Swapping residues in an antibody Fv against a MoaD family protein

The target was a MoaD family protein from the TACK group: MRVKVKTFATLRDITGGIIHDIEVRDGSKLRDVLEEVFNLYPDLRDEVLDDEGSLKSGYRLLVNGREATHIGGFDLEVKDGDVIALFPPVAGG

The starting Fv, numbered sequentially along each chain, was: VH: QVQLQQPGTELVNPGASLKMSCKTSGYTFTDYNMHWVKQTPGQGLEWIGAIIVYNGRASYSQKFKGKATLTTDTSSSTAYMQLSSLTSEDSAVYYCARLNTISLDYWGQGTSVTVSS VL: QIVLTQSPSSLAVSVGEKVTLSCKSSQSYPYNSNYNNYLAWYQQKSGRSPKLLLHWGSTRESGVPDRFTGSGSGTDFTLTISSVKAEDLAVYYCQQYYNHRLTFGGGTKLEIK

Predicted complex (target, then binder):
């Protein structure tokens, strides 16, 4: 199945474009999609994950516009055509 | 529809520099990275390098460091490659192509460069 | 640096024959993934730019006929044309991706008898 991953703001310095079409197995979880993204862009893992493998404070991960933490986190099963968005922390203002 | 437009033919003198264009349309230019590929009749396809259109940062194959310089103009949705100190070994077809994740889904028609002796 | 070796370098077949083209990588990627096929296949007809046929090892690009199939994993990949047509006369290239860099194979020239 195919999902779309979008990376925003300063994450584009690592991934290049905003839009990435990712192939994953049917029944994959959000963690599996993220692992594929980290395989594509090795420098992104340390930017986004802490030493324990959790999303760093202030990063946002959305699936179809919904915060992933509210709908299953990394264990969320993704579906064909899902849009996954990753945002870095907002700088102080 | 997605299009990448390149000039068809360039005839240049040895030792000169050449800057060639890749004008894009039909998509948001900054959403994807641009890659450049050289093809000589006996050598097949060679990757030259890539540019992150969003921030203008380029990376190059080791063979092409110092030979190629990649730039963009986001106001005109155009990518450029400059080749310096041209020799007959630079005579080839040069393609721009858009990267979608792992593969080049749209290609320009190529610019055929001939370095005259 | 990854090297992709394509074989054979050329071949000639009759219309209707099955063809299998090989692409071998000098190394696999370090990540353990069922999808370490960061591999694409391109068709290039004489006088034209390359055209994407397959990506992710086996996924056909839109408009590509189903007689073109890709398979393989790790370091050994294949492109199969189940029943060759005259219009398949072309050079076929494989390409691998790693961390913003691309590598192309040397190509396989397919001729029609």
């Amino acid at each position: 199945m195919r999902v779309k991953v979008k990376t925003f703001a300063t994450l584009r310095d690592i991934t290049g474009g905003i839009i990435h079409d990712i192939e994953v197995r049917d029944g994959s979880k959000l963690r599996d999609v993220l692992e594929e993204v980290f395989n594509l862009y090795p420098d992104l893992r340390d930017e986004v994950l802490d030493d324990e493998g959790s999303l760093k404070s202030g990063y946002r991960l959305l699936v179809n516009g919904r915060e992933a933490t509210h709908i299953g986190g990394f264990d969320l099963e993704v579906k064909d055509g899902d849009v996954i968005a990753l945002f870095p922390p907002v700088a102080g203002g | 529809q997605v299009q990448l437009q390149q000039p068809g033919t360039e005839l240049v003198n040895p030792g000169a520099s050449l800057k060639m264009s890749c004008k894009t349309s039909g998509y948001t230019f900054t959403d994807y990275n641009m890659h450049w590929v050289k093809q000589t009749p006996g050598q097949g396809l060679e990757w030259i390098g890539a540019i992150i259109v969003y921030n203008g940062r380029a990376s190059y194959s080791q063979k092409f460091k110092g030979k190629a310089t990649l730039t963009t103009d986001t106001s005109s949705s155009t990518a450029y490659m400059q080749l310096s100190s041209l020799t007959s070994e630079d005579s080839a077809v040069y393609y721009c192509a858009r990267l979608n994740t792992i593969s080049l889904d749209y290609w320009g028609q190529g610019t055929s460069v001939t370095v005259s002796s | 640096q990854i090297v992709l070796t394509q074989s054979p370098s050329s071949l000639a077949v009759s219309v209707g024959e099955k063809v299998t083209l090989s692409c071998k990588s000098s190394q696999s990627y370090p990540y353990n993934s069922n999808y370490n096929n960061y591999l694409a296949w391109y068709q290039q007809k004489s006088g034209r730019s390359p055209k994407l046929l397959l990506h992710w090892g086996s996924t056909r690009e839109s408009g590509v006929p189903d007689r073109f199939t890709g398979s393989g994993s790790g370091t050994d990949f294949t492109l199969t044309i189940s029943s060759v047509k005259a219009e398949d006369l072309a050079v076929y290239y494989c390409q691998q991706y790693y961390n913003h860099r691309l590598t192309f194979g040397g190509g396989t020239k397919l001729e029609i008898k």

Every structure and every effect on binding described here was computed, not measured.

1. The starting design served as the first template. The swap VL Y29D replaced a CDR-L1 tyrosine that had no consistent contact with the target. It was predicted to be tolerated, but brought no gain and was not kept. The aspartate also stayed clear of the target, which probably explains why the new charge mattered little.

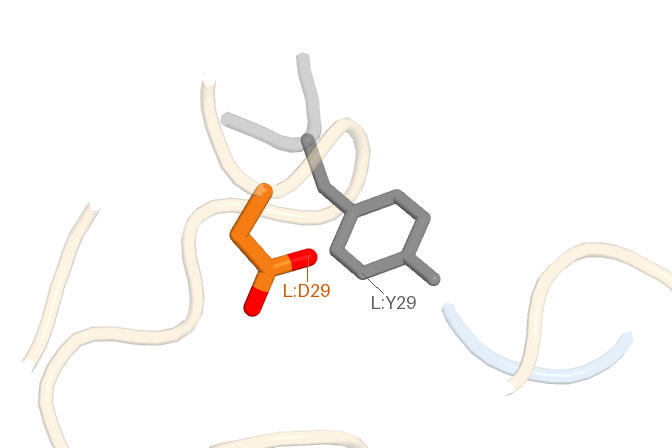
VL Y29D, with the old side chain gray and the new one orange; target residues, blue in close-ups, are too distant to appear here. The close-ups each come from a single predicted structure, whose polar contacts are dashed; the text goes by what most predictions agree on, which may be fewer bonds.

2. VH N55D + VL Y38G changed an asparagine that hydrogen-bonded to target D13 and a tyrosine that bonded to target E36 while lying against E36, N39 and L40. The variant ranked far lower than the template. The aspartate put negative charge beside target D13, and the glycine lost the ring's contacts. Repulsion and lost packing may both have contributed.

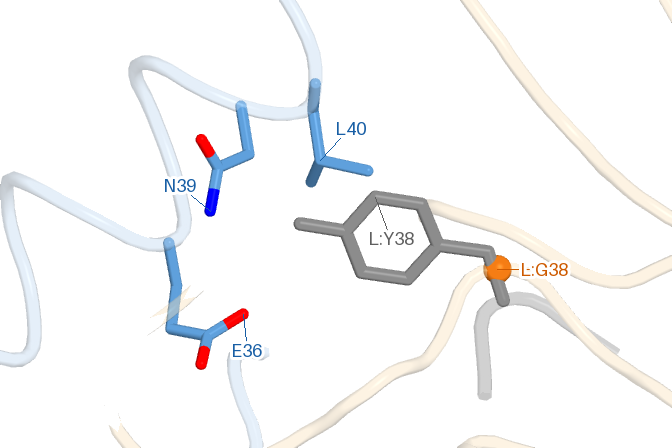
VL Y38G with target E36, N39 and L40.

3. VL N34Y enlarged a CDR-L1 residue that rested against target R25. By the model, the variant was about as likely to bind as the template, which stayed in place. The tyrosine only grazed R25, so its extra surface apparently added little.

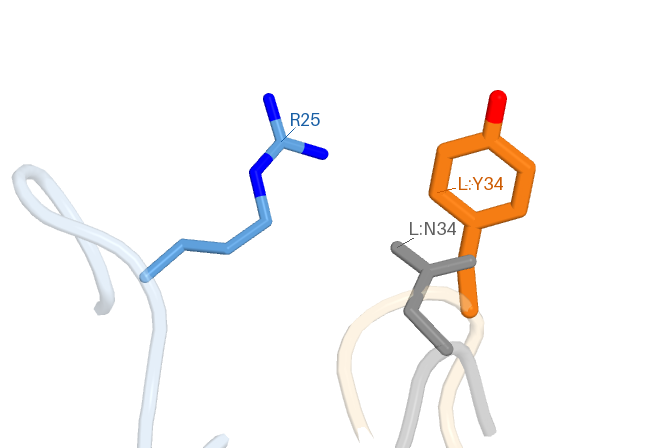
VL N34Y with target R25.

4. In CDR-H3, VH T101K replaced a threonine that hydrogen-bonded to the backbone of target D21 and touched target L40. The swap was predicted to be damaging. Lysine still reached L40, but the backbone bond disappeared, as did the bond from VH N55 to target D13. A long, charged side chain probably fitted poorly in this partly nonpolar spot.

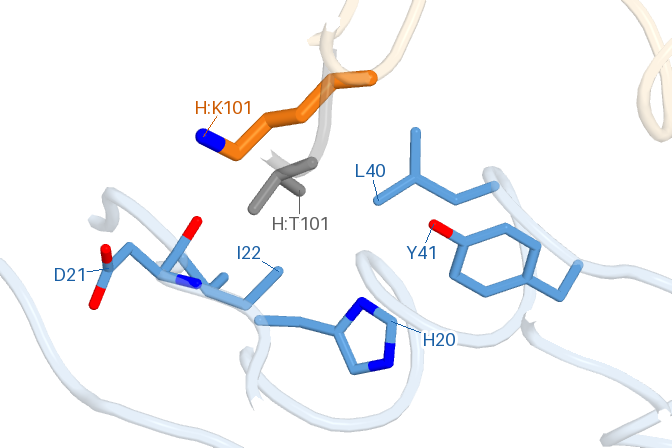
VH T101K with target H20, D21, I22, L40 and Y41.

5. VL Y38H put a smaller ring where tyrosine bonded to target E36 and covered E36, N39 and L40. The variant ranked level with the template and was not adopted. Histidine reproduced both the bond and the packing, suggesting that another aromatic hydrogen-bond donor could do the same job.

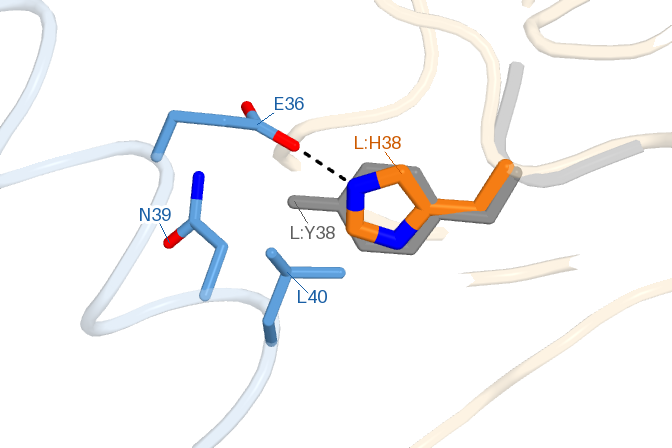
VL Y38H with target E36, N39 and L40.

6. VL S33G removed a hydroxyl that hydrogen-bonded to target E36. This was predicted to be tolerated, and the template stayed as it was. Glycine made no lasting contact, while VL Y31 and Y35 lost touch with target N39 and R25, respectively. These interactions seemed dispensable.

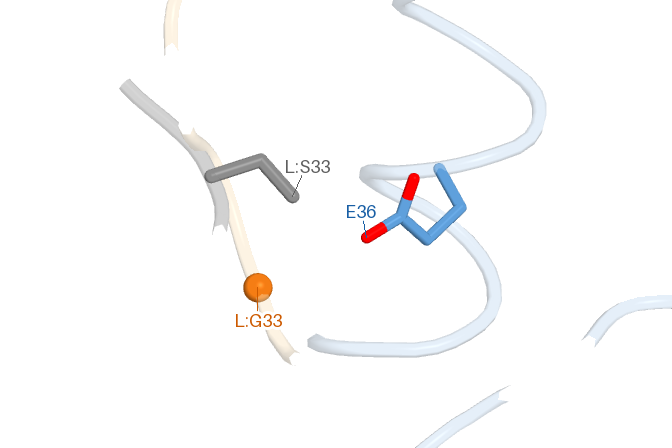
VL S33G with target E36, the old binder superimposed on the new pose.

7. VL Y38R offered a positive charge in place of the ring that bonded to target E36 and lay across E36, N39 and L40. The variant was less likely to bind, by the model. Arginine formed no salt bridge with E36, instead bonding to the backbone of N39 and touching N39 and L40. A flexible chain apparently could not stand in for a ring that held its donor toward E36.

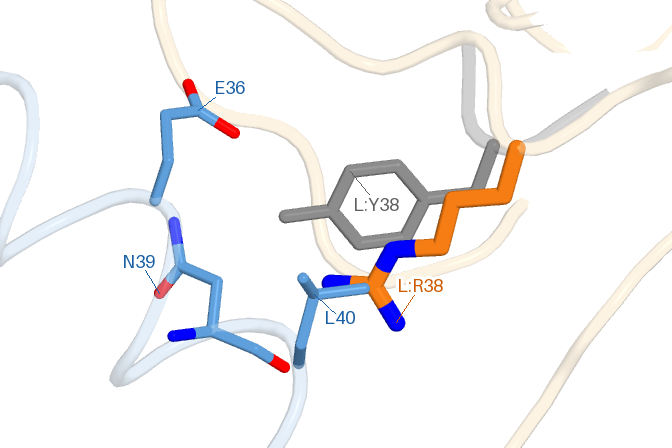
VL Y38R with target E36, N39 and L40.

8. VL Y31N exchanged a tyrosine that leaned on target N39 for a small polar residue. The ranking was essentially unchanged, and the swap was not kept. Asparagine made no regular contact with the target, which implied that the ring here had contributed little overall.

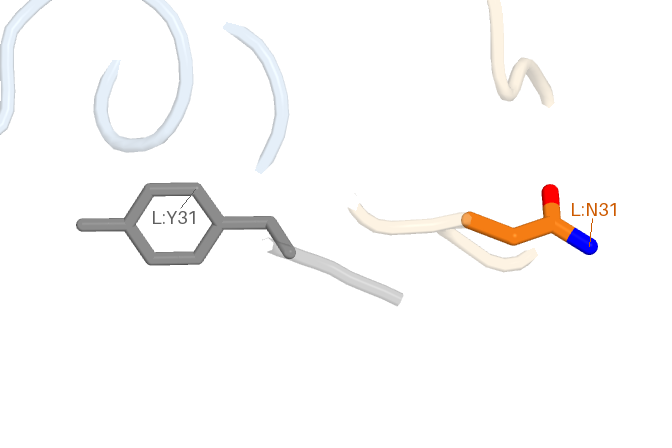
VL Y31N, with the old binder superimposed on the new pose and no target residue near enough to draw.

9. VL Y31P replaced the same tyrosine beside target N39 with proline. The swap was predicted to be advantageous, and this variant became the template. The new proline had no persistent target contact, but its neighbour, VL P30, now settled against N39. Since asparagine had brought no gain, the likely cause was proline's restriction of the loop's shape rather than simple removal of the tyrosine.

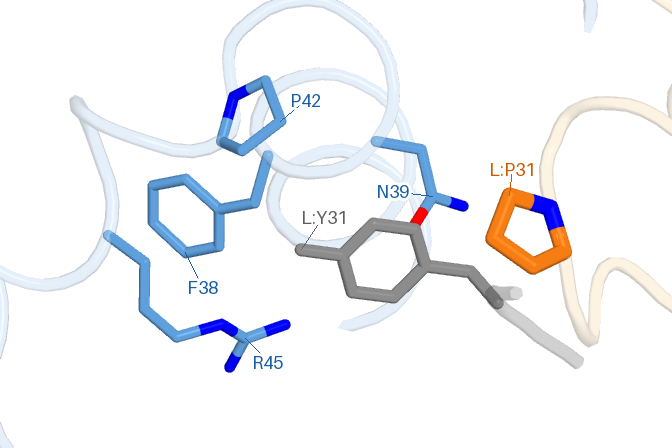
VL Y31P with target F38, N39, P42 and R45.

10. VL P30S + VL Y38L altered the proline now touching target N39 and the tyrosine that bonded to target E36 and covered E36, N39 and L40. The variant ranked lower than the new template. Serine lost the N39 contact, and leucine, which has no side-chain donor, retained only L40. Either loss could have been responsible.

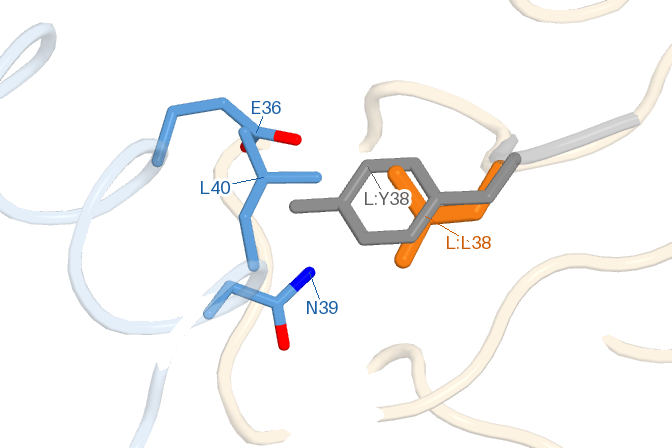
VL Y38L with target E36, N39 and L40.

11. VL N36K replaced an asparagine that hydrogen-bonded to the backbone of target E23 and sat against target E36. By the model, binding became less likely. Lysine touched E23 but gave up the bond and the E36 contact, forming no salt bridge with either glutamate. The short amide's fit probably mattered more than complementary charge.

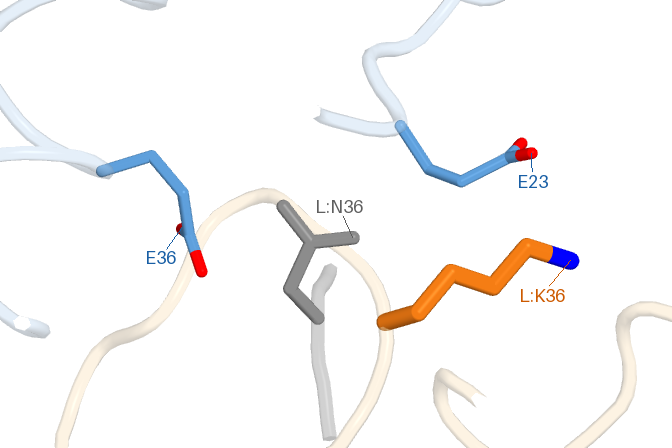
VL N36K with target E23 and E36.

12. VH N100Y enlarged a CDR-H3 residue that only brushed target D21. The variant ranked alongside the template and was not carried forward. Tyrosine lay against D21 and hydrogen-bonded to it, while VH D31 traded its backbone bond with target I18 for a salt bridge with target R12. The gains and losses may have cancelled.

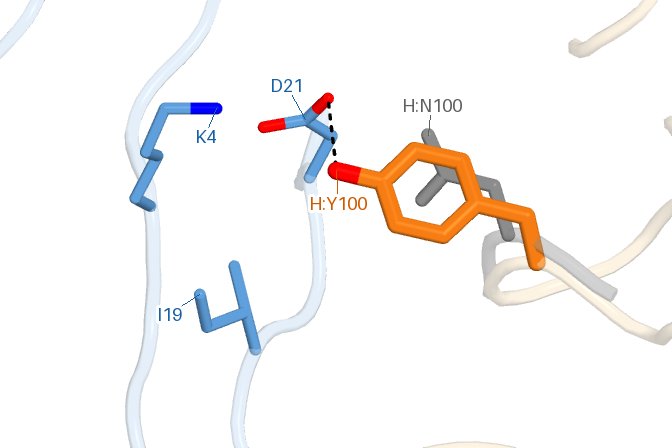
VH N100Y with target K4, I19 and D21.

13. VH T101V + VL N34P changed the threonine that bonded to the backbone of target D21 and touched L40, along with an asparagine that by now had no stable target contact. The variant ranked higher and became the template. Valine nestled against target H20 and L40, while the proline stayed off the target. A compact nonpolar residue may have suited the patch, or proline may have steadied CDR-L1, but neither swap was tested alone.

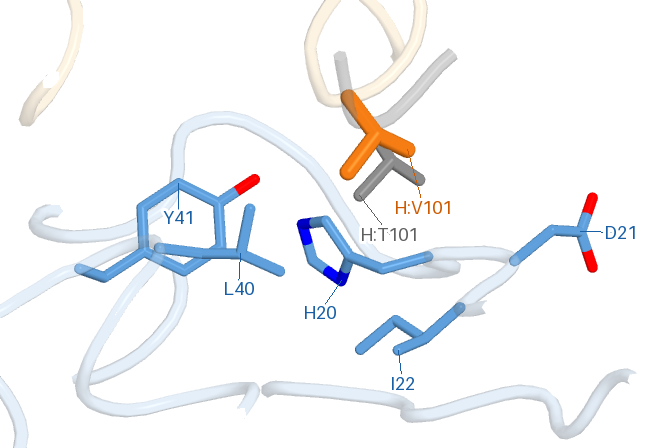
VH T101V with target H20, D21, I22, L40 and Y41.

14. In CDR-L3, VL N99A + VL H100R replaced an asparagine touching target P42 and a histidine that bonded to the backbone of target I14 and rested on T15 and Y41. The pair was predicted to be damaging. Alanine still met P42, and arginine kept the I14 bond and the Y41 contact but leaned on I14 instead of T15. Such modest shifts did not clearly explain the result.

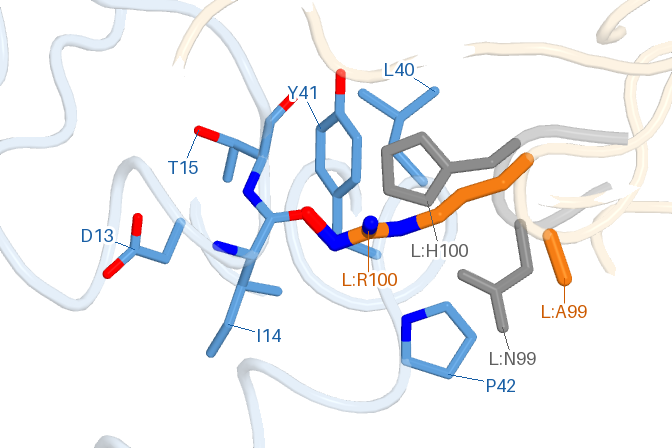
VL N99A + VL H100R with target D13, I14, T15, L40, Y41 and P42.

15. VH I52N put an amide in place of a CDR-H2 isoleucine lying against target G16. The variant was more likely to bind, by the model, and became the template. Asparagine kept the G16 contact and hydrogen-bonded to the backbone of target R12 and D13. Nearby, VH D31 exchanged its R12 salt bridge for backbone pairing with target I18 and I19. The amide probably satisfied exposed backbone groups that isoleucine could not.

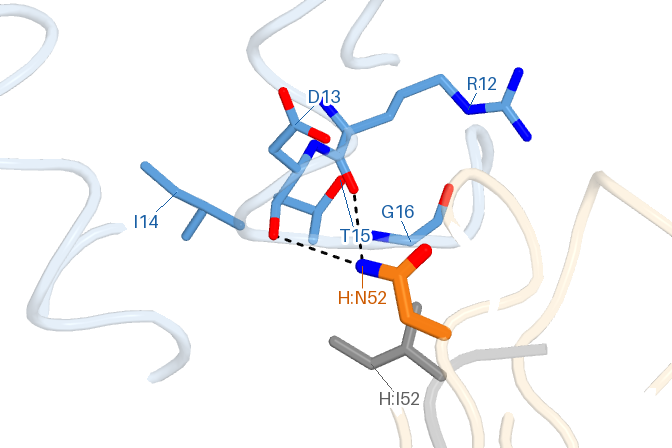
VH I52N with target R12, D13, I14, T15 and G16.

16. VH N52R + VL S33G replaced that asparagine, with its hold on target R12, D13 and G16, and a serine now only skimming target E36 and N39. The variant ranked lower. Arginine still touched G16 but bonded to the backbone of D13 and I14, the glycine made no firm contact, and VH D31 and Y32 lost target I19. Arginine's bulk was the likelier cause, although VL S33G had been tested alone only on an earlier template.

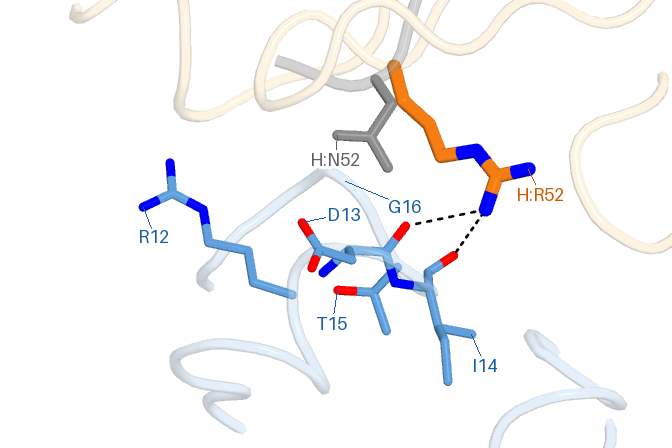
VH N52R with target R12, D13, I14, T15 and G16.

17. VL Y38W placed a larger ring where tyrosine bonded to target E36 and spanned E36, N39 and L40. It was predicted to be tolerated, without displacing the template. Tryptophan preserved those interactions, although VL H100 lost its contacts with target I14 and T15. As with histidine, a ring bearing a donor appeared sufficient.

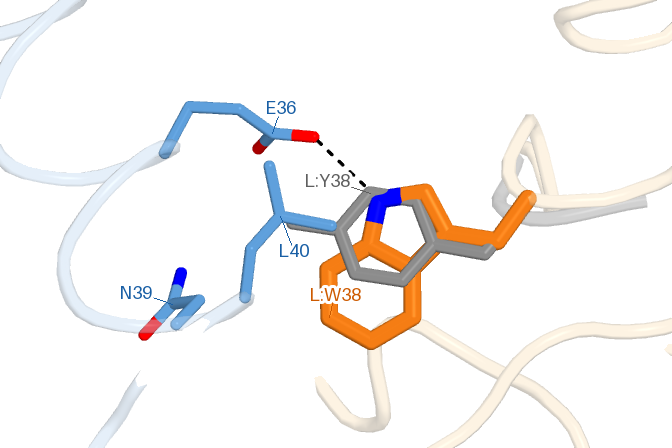
VL Y38W with target E36, N39 and L40.

18. VH D31I changed a CDR-H1 aspartate that paired backbone to backbone with target I18 and I19 and pressed against I19. The swap was predicted to be damaging. Isoleucine kept the I18 bond and still touched I19, but the I19 bond went, along with VH Y32's contact there. The branched side chain may have disturbed the alignment of the backbones.

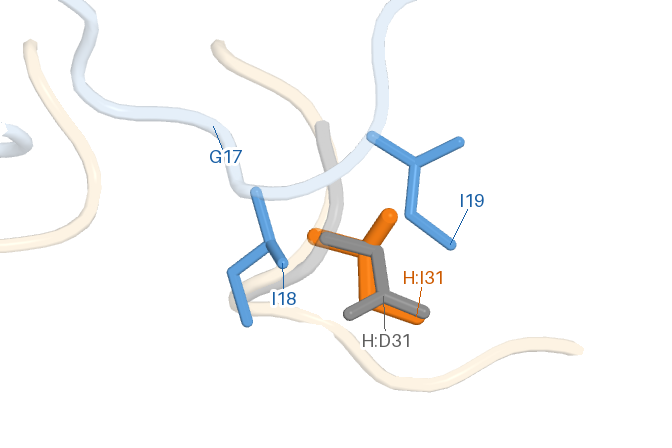
VH D31I with target G17, I18 and I19.

The best design overall was variant 15, which carried VH I52N + VH T101V + VL Y31P + VL N34P. It ranked far higher than the start, and its interface was predicted with confidence.

Its sequence was: VH: QVQLQQPGTELVNPGASLKMSCKTSGYTFTDYNMHWVKQTPGQGLEWIGAINVYNGRASYSQKFKGKATLTTDTSSSTAYMQLSSLTSEDSAVYYCARLNVISLDYWGQGTSVTVSS VL: QIVLTQSPSSLAVSVGEKVTLSCKSSQSYPPNSPYNNYLAWYQQKSGRSPKLLLHWGSTRESGVPDRFTGSGSGTDFTLTISSVKAEDLAVYYCQQYYNHRLTFGGGTKLEIK

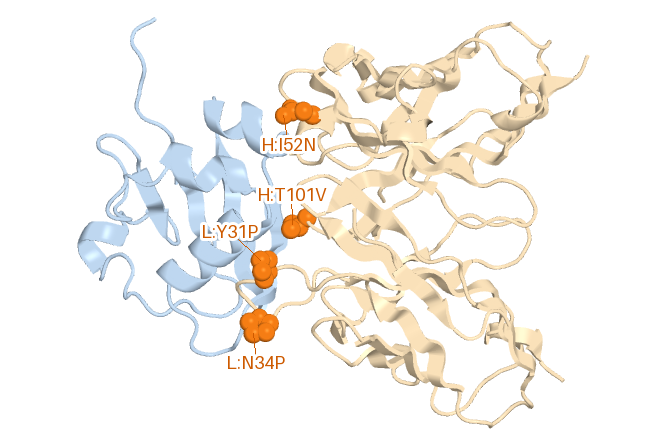
The final complex, with the target pale blue, the binder pale orange and the side chains that differ from the start as orange spheres.

Along target R12 to I19, the predictions favored a binder that satisfied exposed backbone. That meant a short amide at VH 52, supported by VH N33, and aspartate over isoleucine at VH 31, where the main chains paired. VH N55 offered a neutral partner to target D13, and VL H100 bonded to the backbone of target I14.

Around target E36, N39 and L40, they favored an aromatic hydrogen-bond donor at VL 38, whether tyrosine, histidine or tryptophan, with asparagine at VL 36. VL W56, VL Y97 and a compact residue at VH 101 surrounded L40. Proline at VL 31 helped, probably by shaping the loop, while valine at VH 101 and proline at VL 34 were supported only as a pair.

The predictions argued against long, positively charged side chains at VH 101, VL 36 and VL 38, and probably VH 52, despite the acidic target residues nearby. Less certainly, because the swaps came in pairs, they also argued against placing an acid beside target D13 or trading the VL 38 ring for glycine or leucine.